Engineer: The target is a Roadblock/LAMTOR2 domain-containing protein from Desulfurococcus.

Target sequence: MATSGFEKVIIRPIDKELAYALLYDIVTLASNMKGLVVAGRGPAANEVSVIWSDRGLFGGGARVTLRIRSEVKTDDSLAMLFESDVFKARIEYRLVPVFYALHISVRASCEGGNLALCSRFLDSFVKGLEEALKKPIQPMIKPPKPAPQAAKPVEAVVKPPEAPKPAAPPAPQPPPPPRQVQPEKPAPQEKEAVDVTKLFDEVSVAMMLLNSDLVAAGEMTPPWEINNLLSKAREKKGVLSQYRMGMISVKDRDETTDLVIFVNRNGDPLGFFGKLEGNIVKGLSNDIASVEKTLTSKEVSYRIWGVKQLVVS

Starting minibinder: HDDDRDRERRRKIEELFEQIDEMERRNGDDEDRIDAAREVLDLLERAIERMRDRERRRRFRRRD

Predicted complex (target, then binder):
């Protein structure tokens, strides 16, 4: 059974009981979320039918009709079940008050169907949920009190039935060593001849990333310098030398920064492209100073990718 | 001309969605592949947003 999913924590200065009630009152919640159109109410107050428009990727894309049902689980947890003809999904919530805020742990998963479309929906839904929780929305219904026996099927959370994977112990043996990595076609190996300005494109970066291997990951907490990141890449030059070049993706928690720094096999900067404080920025290695103060003022996470193939626009 | 470029770019974006779907079927529990897919989805959303902004500006210009 194929699955995919993600986890996220939403932190809001909101009362736990208010958040719990909003998550249960799916009709009210969905009515305040961008990208969803309430198409009908279900027979129960905790059920709604919505139309999610992918915006057709291009204005005329697919529209998915979903049925969403919120279920209480415990005093501090709920689940949302999503069903459509195209995919099925689930989000589990845990609400934990931590001092002056509420931590809403979100575990979203696709349970069948078109996983790519499901993943896009779940990402959109969770982003819309986070934005909706910033509004002063009043729930219209009260969640029922969880039954004390709600735990009896809780052990079903860990289902004993396994994927039916009988047989085939790891047989395929030593995979043919030489995959496709030998000196095959004389790929463009002029490493320093790469014109990175032709990589300043989201589609090109995405295509390269799909074939990249993760080399390192970590976080940076101010104060830091871009040289701190470059040092992390240089520490991995023994690994990066096996690739065409490297990419360091950098993101902050506020999602206003999502930047890629291109580096050569030695970890030296070639240029950058991405989003910084909501604006698209790009430049060559000698332009890095123009973004350094803004970028290094943020707490960020980073990933260093080994790029196997260059993709120009 | 511009329509041909936009059509080609839309096709590449659709191809990337299909590749993500195939990658999930093939490597559904590979954490590094899941990380790559999430980053690709973020990039694709950004690319789609920029295409929509350009199309909106072209329609506005044509009305003038």
């Amino acid at each position: 059974m194929a699955t995919s999913g993600f986890e996220k924590v939403i932190i809001r200065p909101i009362d736990k009981e208010l958040a719990y009630a909003l998550l249960y009152d799916i009709v009210t919640l969905a009515s305040n979320m961008k990208g969803l159109v309430v198409a009908g109410r279900g027979p129960a107050a905790n059920e709604v039918s919505v139309i999610w428009s992918d915006r057709g990727l291009f204005g005329g894309g697919a529209r998915v009709t979903l049925r969403i049902r919120s279920e209480v689980k415990t005093d501090d947890s709920l689940a949302m079940l999503f069903e459509s003809d195209v995919f099925k999904a689930r989000i589990e919530y845990r609400l934990v008050p931590v001092f002056y805020a509420l931590h809403i742990s979100v575990r979203a998963s696709c349970e069948g169907g078109n996983l790519a479309l499901c993943s896009r929906f779940l990402d959109s839904f969770v982003k819309g949920l986070e934005e909706a929780l910033k509004k002063p929305i009043q729930p219209m219904i009260k969640p029922p009190k969880p039954a004390p026996q709600a735990a009896k099927p809780v052990e079903a959370v860990v289902k004993p039935p396994e994927a039916p994977k009988p047989a085939a112990p790891p047989a395929p043996q030593p995979p043919p060593p030489p995959r496709q990595v030998q000196p095959e076609k004389p790929a463009p190996q002029e490493k320093e001849a790469v014109d990175v300005t032709k990589l300043f494109d989201e589609v090109s970066v995405a295509m390269m990333l799909l074939n990249s291997d993760l080399v390192a990951a970590g976080e940076m907490t101010p104060p830091w310098e871009i040289n701190n990141l470059l040092s992390k890449a240089r520490e991995k030059k023994g690994v990066l030398s096996q690739y065409r070049m490297g990419m360091i993706s950098v993101k902050d928690r506020d999602e206003t920064t999502d930047l890629v720094i291109f580096v050569n096999r030695n970890g030296d900067p070639l240029g950058f492209f991405g989003k910084l404080e909501g604006n698209i920025v790009k430049g060559l290695s000698n332009d890095i100073a123009s973004v350094e103060k803004t970028l290094t003022s943020k707490e960020v996470s980073y990933r260093i990718w080994g790029v196997k193939q260059l993709v120009v626009s | 001309h511009d329509d041909d470029r936009d059509r080609e770019r839309r096709r590449k974006i659709e191809e990337l969605f299909e590749q993500i779907d195939e990658m999930e079927r093939r490597n559904g529990d590979d954490e590094d592949r899941i990380d790559a897919a999430r980053e690709v989805l973020d990039l694709l959303e950004r690319a789609i947003e920029r295409m929509r902004d350009r199309e909106r500006r072209r329609r506005f210009r044509r009305r003038d």

All structures and binding outcomes here are computed predictions, not measurements.

Step 1 swaps D35E, E45Q and R46E into the binder. What happens?

Analyst: The trio underperforms in silico, and the model cannot place the binder reliably. All three sit in helix 2. E45 had no stable contact, but D35 formed a salt bridge with target R303, and R46 with target E202 and D258. Glutamate facing those acids could be repelled, though no swap is tested alone.

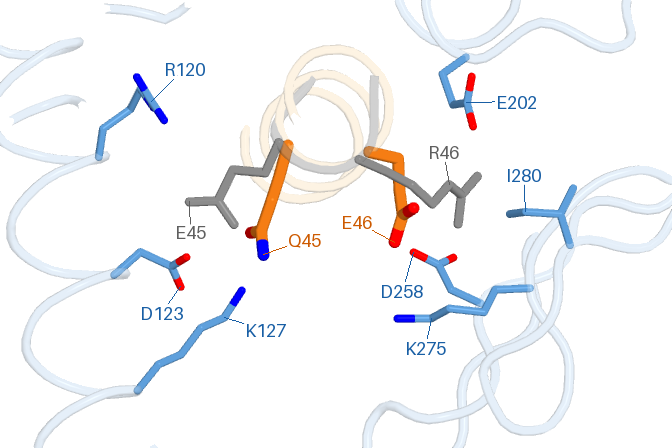
R46E and E45Q overlaid on the parent's pose near target E202, D258 and K275, with old side chains gray, new ones orange and target residues blue. Only one of the repeated predictions is pictured each time, with dashes for its possible hydrogen bonds; only those that persist from model to model count as bonds in the text.

Engineer: What about R33S?

Analyst: It is expected to hurt. In helix 2, R33 hydrogen-bonds to the target backbone at L210 and S212. Serine holds no contact, probably because it is too short, and the binder shifts.

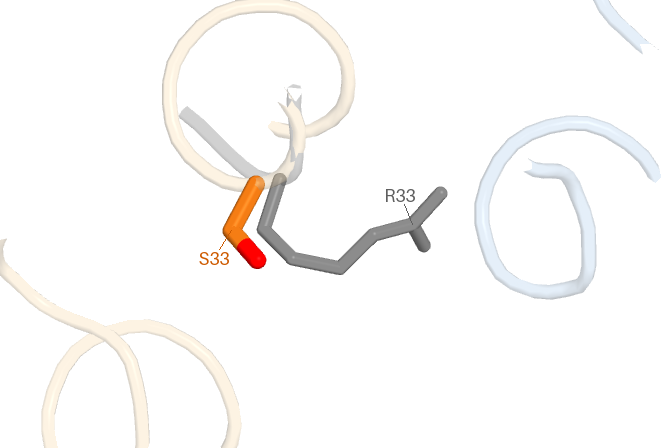
R33S, with no target residue close enough to be drawn.

Engineer: And I13V, F17W and R46L together?

Analyst: A large predicted loss, again without a trustworthy placement. In helix 1, I13 rested against target V203, while F17 had no lasting partner. Leucine cannot make R46's salt bridges, but the blame can't be divided here.

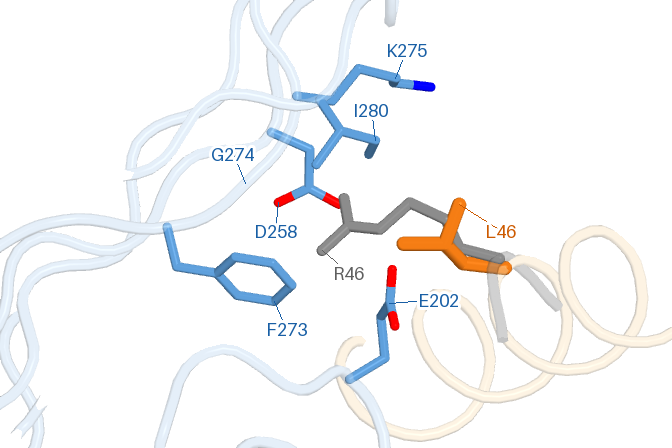
R46L overlaid on the parent's pose near target E202, D258 and I280.

Engineer: How does D35A fare?

Analyst: It comes out ahead in the prediction and joins the parent sequence. Alanine gives up the salt bridge but still touches target R303, and as the binder resettles, its E39 pairs with that arginine. Perhaps E39 is the better-placed partner; alanine also suits a helix.

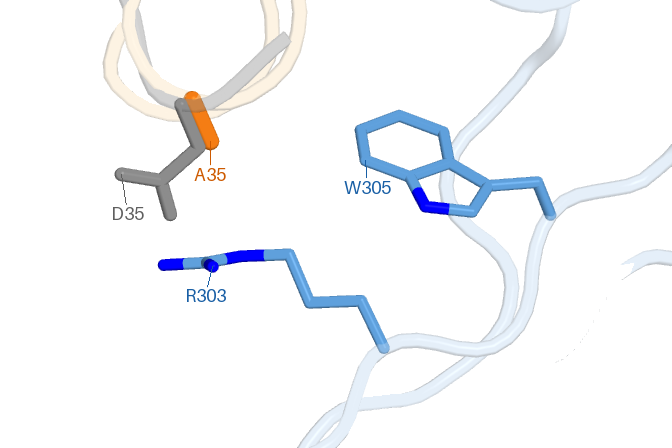
D35A beside target R303 and W305.

Engineer: Step 5 combines V40A, L43W and M51L in helix 2.

Analyst: That is a predicted gain, and all three carry forward. W43 keeps leucine's contacts with target E202, V205 and A206 and extends to L259, V260, F273 and G274. A40 stays against target A206 and L210 but lets go of L209. Position 51 makes no stable contact either way. The big ring filling a largely nonpolar pocket is a plausible cause, though it isn't isolated.

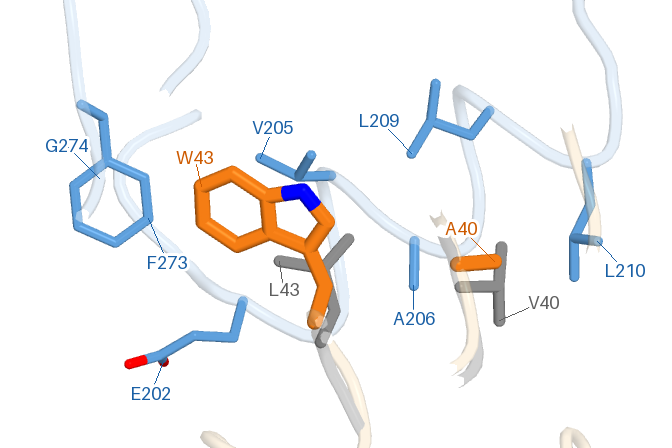
L43W and V40A among target V205, A206, L210, F273 and G274.

Engineer: What do F17W and E55A do?

Analyst: They make the binder less likely to bind, by the model. Neither position engages the target consistently before or after, so although the binder moves, the contacts don't explain the result.

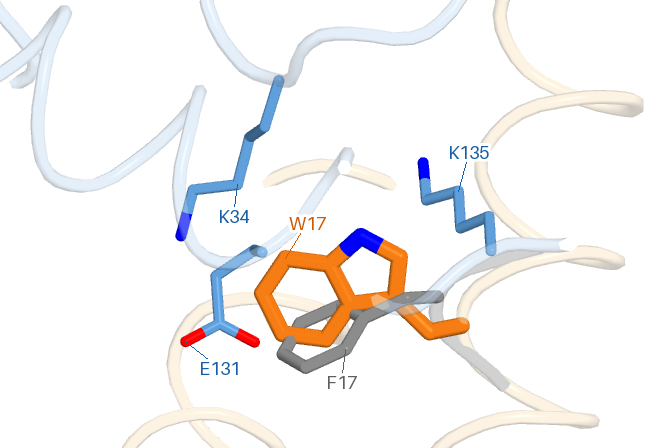
F17W near target K34, E131 and K135.

Engineer: Next are K12R, R46L and R52D.

Analyst: The prediction is about level, so the parent sequence stays. In helix 1, R12 touches target M207 as lysine did, and position 52 in helix 2 remains unengaged. L46 loses the salt bridge to target D258 but escapes the like charge of K275 and lies against E202 and I280. Those effects may cancel; arginine is evidently not indispensable in this combination.

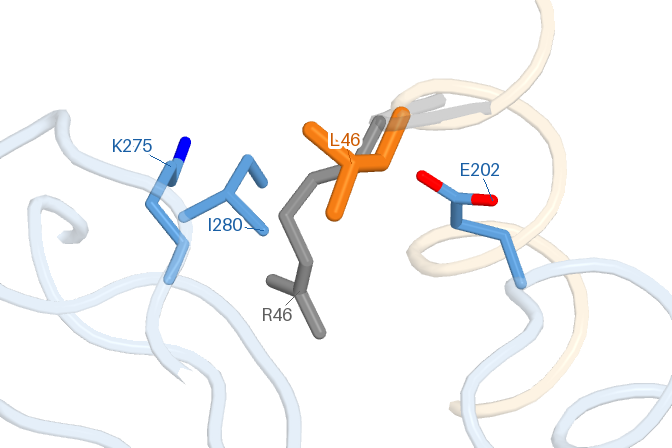
R46L beside target E202, K275 and I280.

Engineer: What comes of E39D with A40M?

Analyst: The pair falls far behind in the prediction, with the binder docked differently. D39 forms salt bridges with target R303 and K251, but loses glutamate's hydrogen bond to S249 and its contact with W305. M40 leaves target A206 for L209 and W305, keeping L210. The shorter acid or the bulkier neighbor may disrupt a close fit.

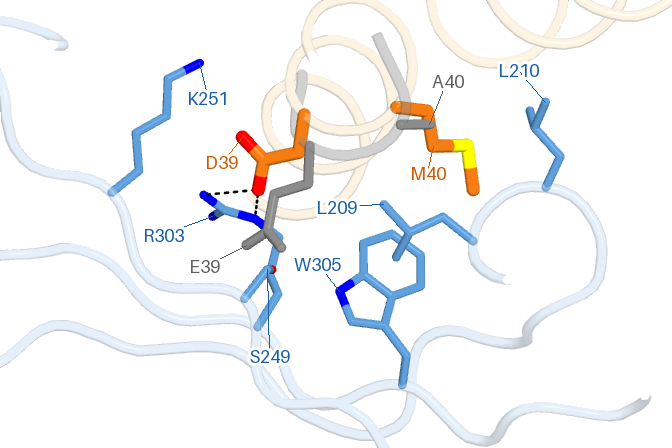
E39D and A40M among target L209, L210, S249, K251, R303 and W305.

Engineer: And R56A?

Analyst: It makes little difference in silico and isn't kept. Neither side chain, late in helix 2, holds on to the target.

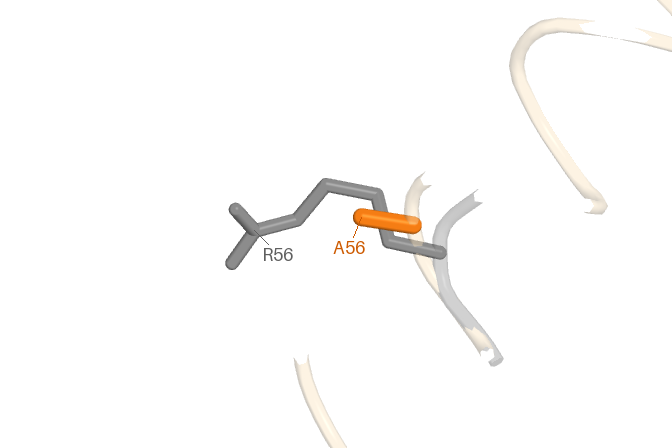
R56A, with no target residue near enough to show.

Engineer: Step 10 is I13V alone.

Analyst: The variant underperforms in silico. Isoleucine sits against target V203, while valine, a carbon smaller, only grazes it. This nonpolar contact seems to need the extra reach.

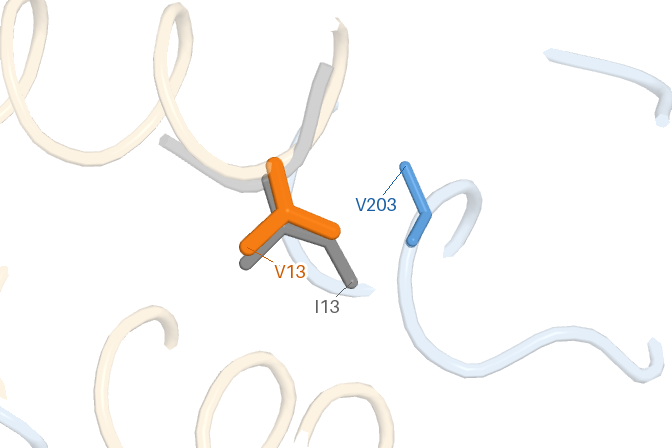
I13V next to target V203.

Engineer: How about R38F and I48L?

Analyst: The model rates them about even with the parent sequence, which stands. Both helix 2 positions lack a persistent target partner, before and after.

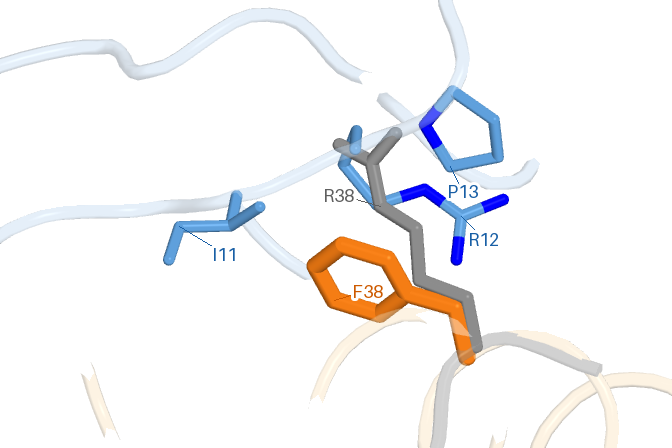
R38F near target I11, R12 and P13.

Engineer: What about R10L with R52D?

Analyst: Together they are expected to help, and both enter the parent sequence. Neither arginine had a stable contact. As the binder shifts, L10 in helix 1 meets target Y100, while D52 touches V98 and hydrogen-bonds to H103 and the backbone of Y100. This added patch may explain the gain. R52D found no partner in step 7, so its contacts appear to depend on context.

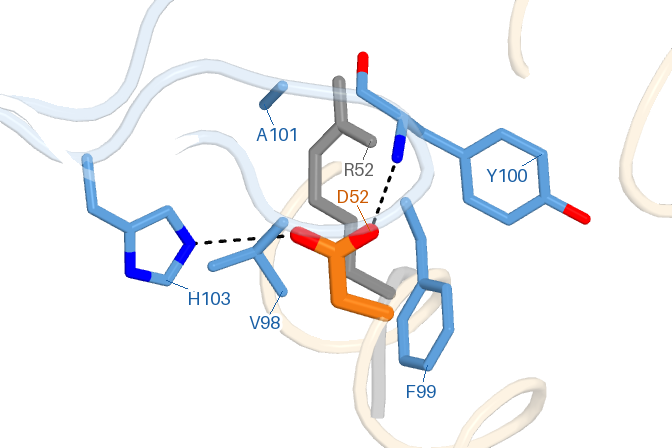
R52D beside target V98, F99, Y100, A101 and H103.

Engineer: Step 13 brings I34E and A36Q.

Analyst: Neither a predicted gain nor a loss, so they are left out. In helix 2, position 34 stays unengaged. Q36 keeps alanine's contact with target W305 and adds hydrogen bonds to the backbone of L209, L210 and S212. Those bonds may only repay the cost of taking a polar group out of water.

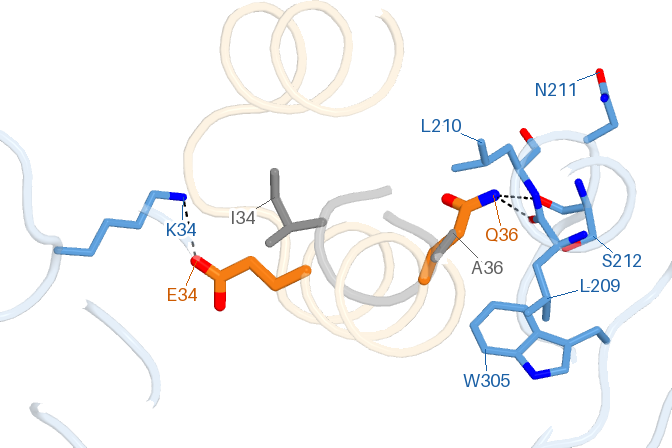
A36Q and I34E, with target K34, L209, L210, S212 and W305.

Engineer: And R50Q?

Analyst: The prediction is essentially unchanged, and arginine stays. Its salt bridge from helix 2 to target E202 becomes a hydrogen bond, which seems to serve about as well.

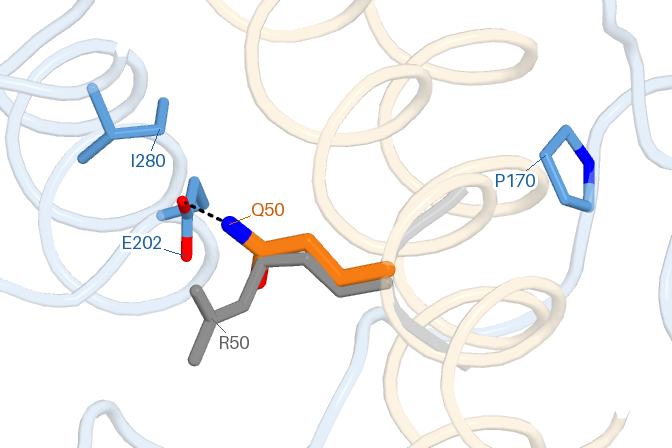
R50Q near target E202 and I280.

Engineer: Which design is best overall?

Analyst: The one from step 12, carrying R10L, D35A, V40A, L43W, M51L and R52D. It comes out far ahead of the start in the prediction, with a confidently modelled interface.

Final sequence: HDDDRDRERLRKIEELFEQIDEMERRNGDDEDRIAAAREALDWLERAIERLDDRERRRRFRRRD

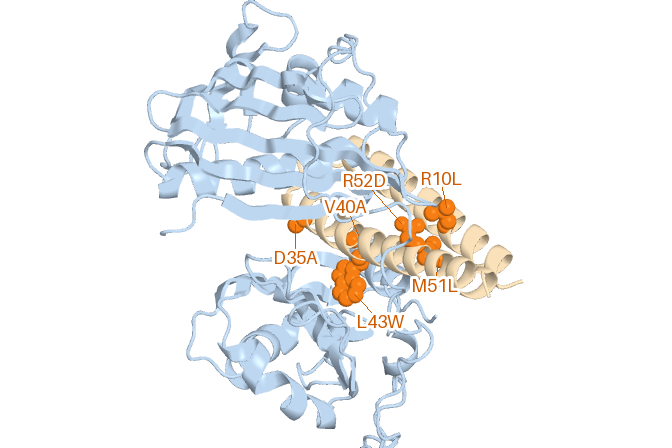
The whole final complex, with the target pale blue, the binder pale orange and side chains that differ from the start as orange spheres.

Engineer: So what does this target want from a binder?

Analyst: The predictions favor nonpolar side chains along the target helix from V203 to L210: isoleucine at binder position 13, supported by L16, I20, M23 and L44. They also favor tryptophan at 43, reaching toward target V260 and F273, with alanine at 40, though those arrived together.

Around that core, the model prefers arginine at 33 for the target backbone, alanine at 35, and glutamate at 39 for target S249 and R303. Leucine at 10 and aspartate at 52, as a pair, extend the interface to the region around target Y100. Binder positions 36 and 50 tolerate glutamine, and 46 can take leucine in some contexts.

The predictions argue against shortening binder I13 or R33, and against pairing D39 with M40. F17W, and an acid at 46 facing target E202 and D258, are also suspect, although both appear only alongside other swaps.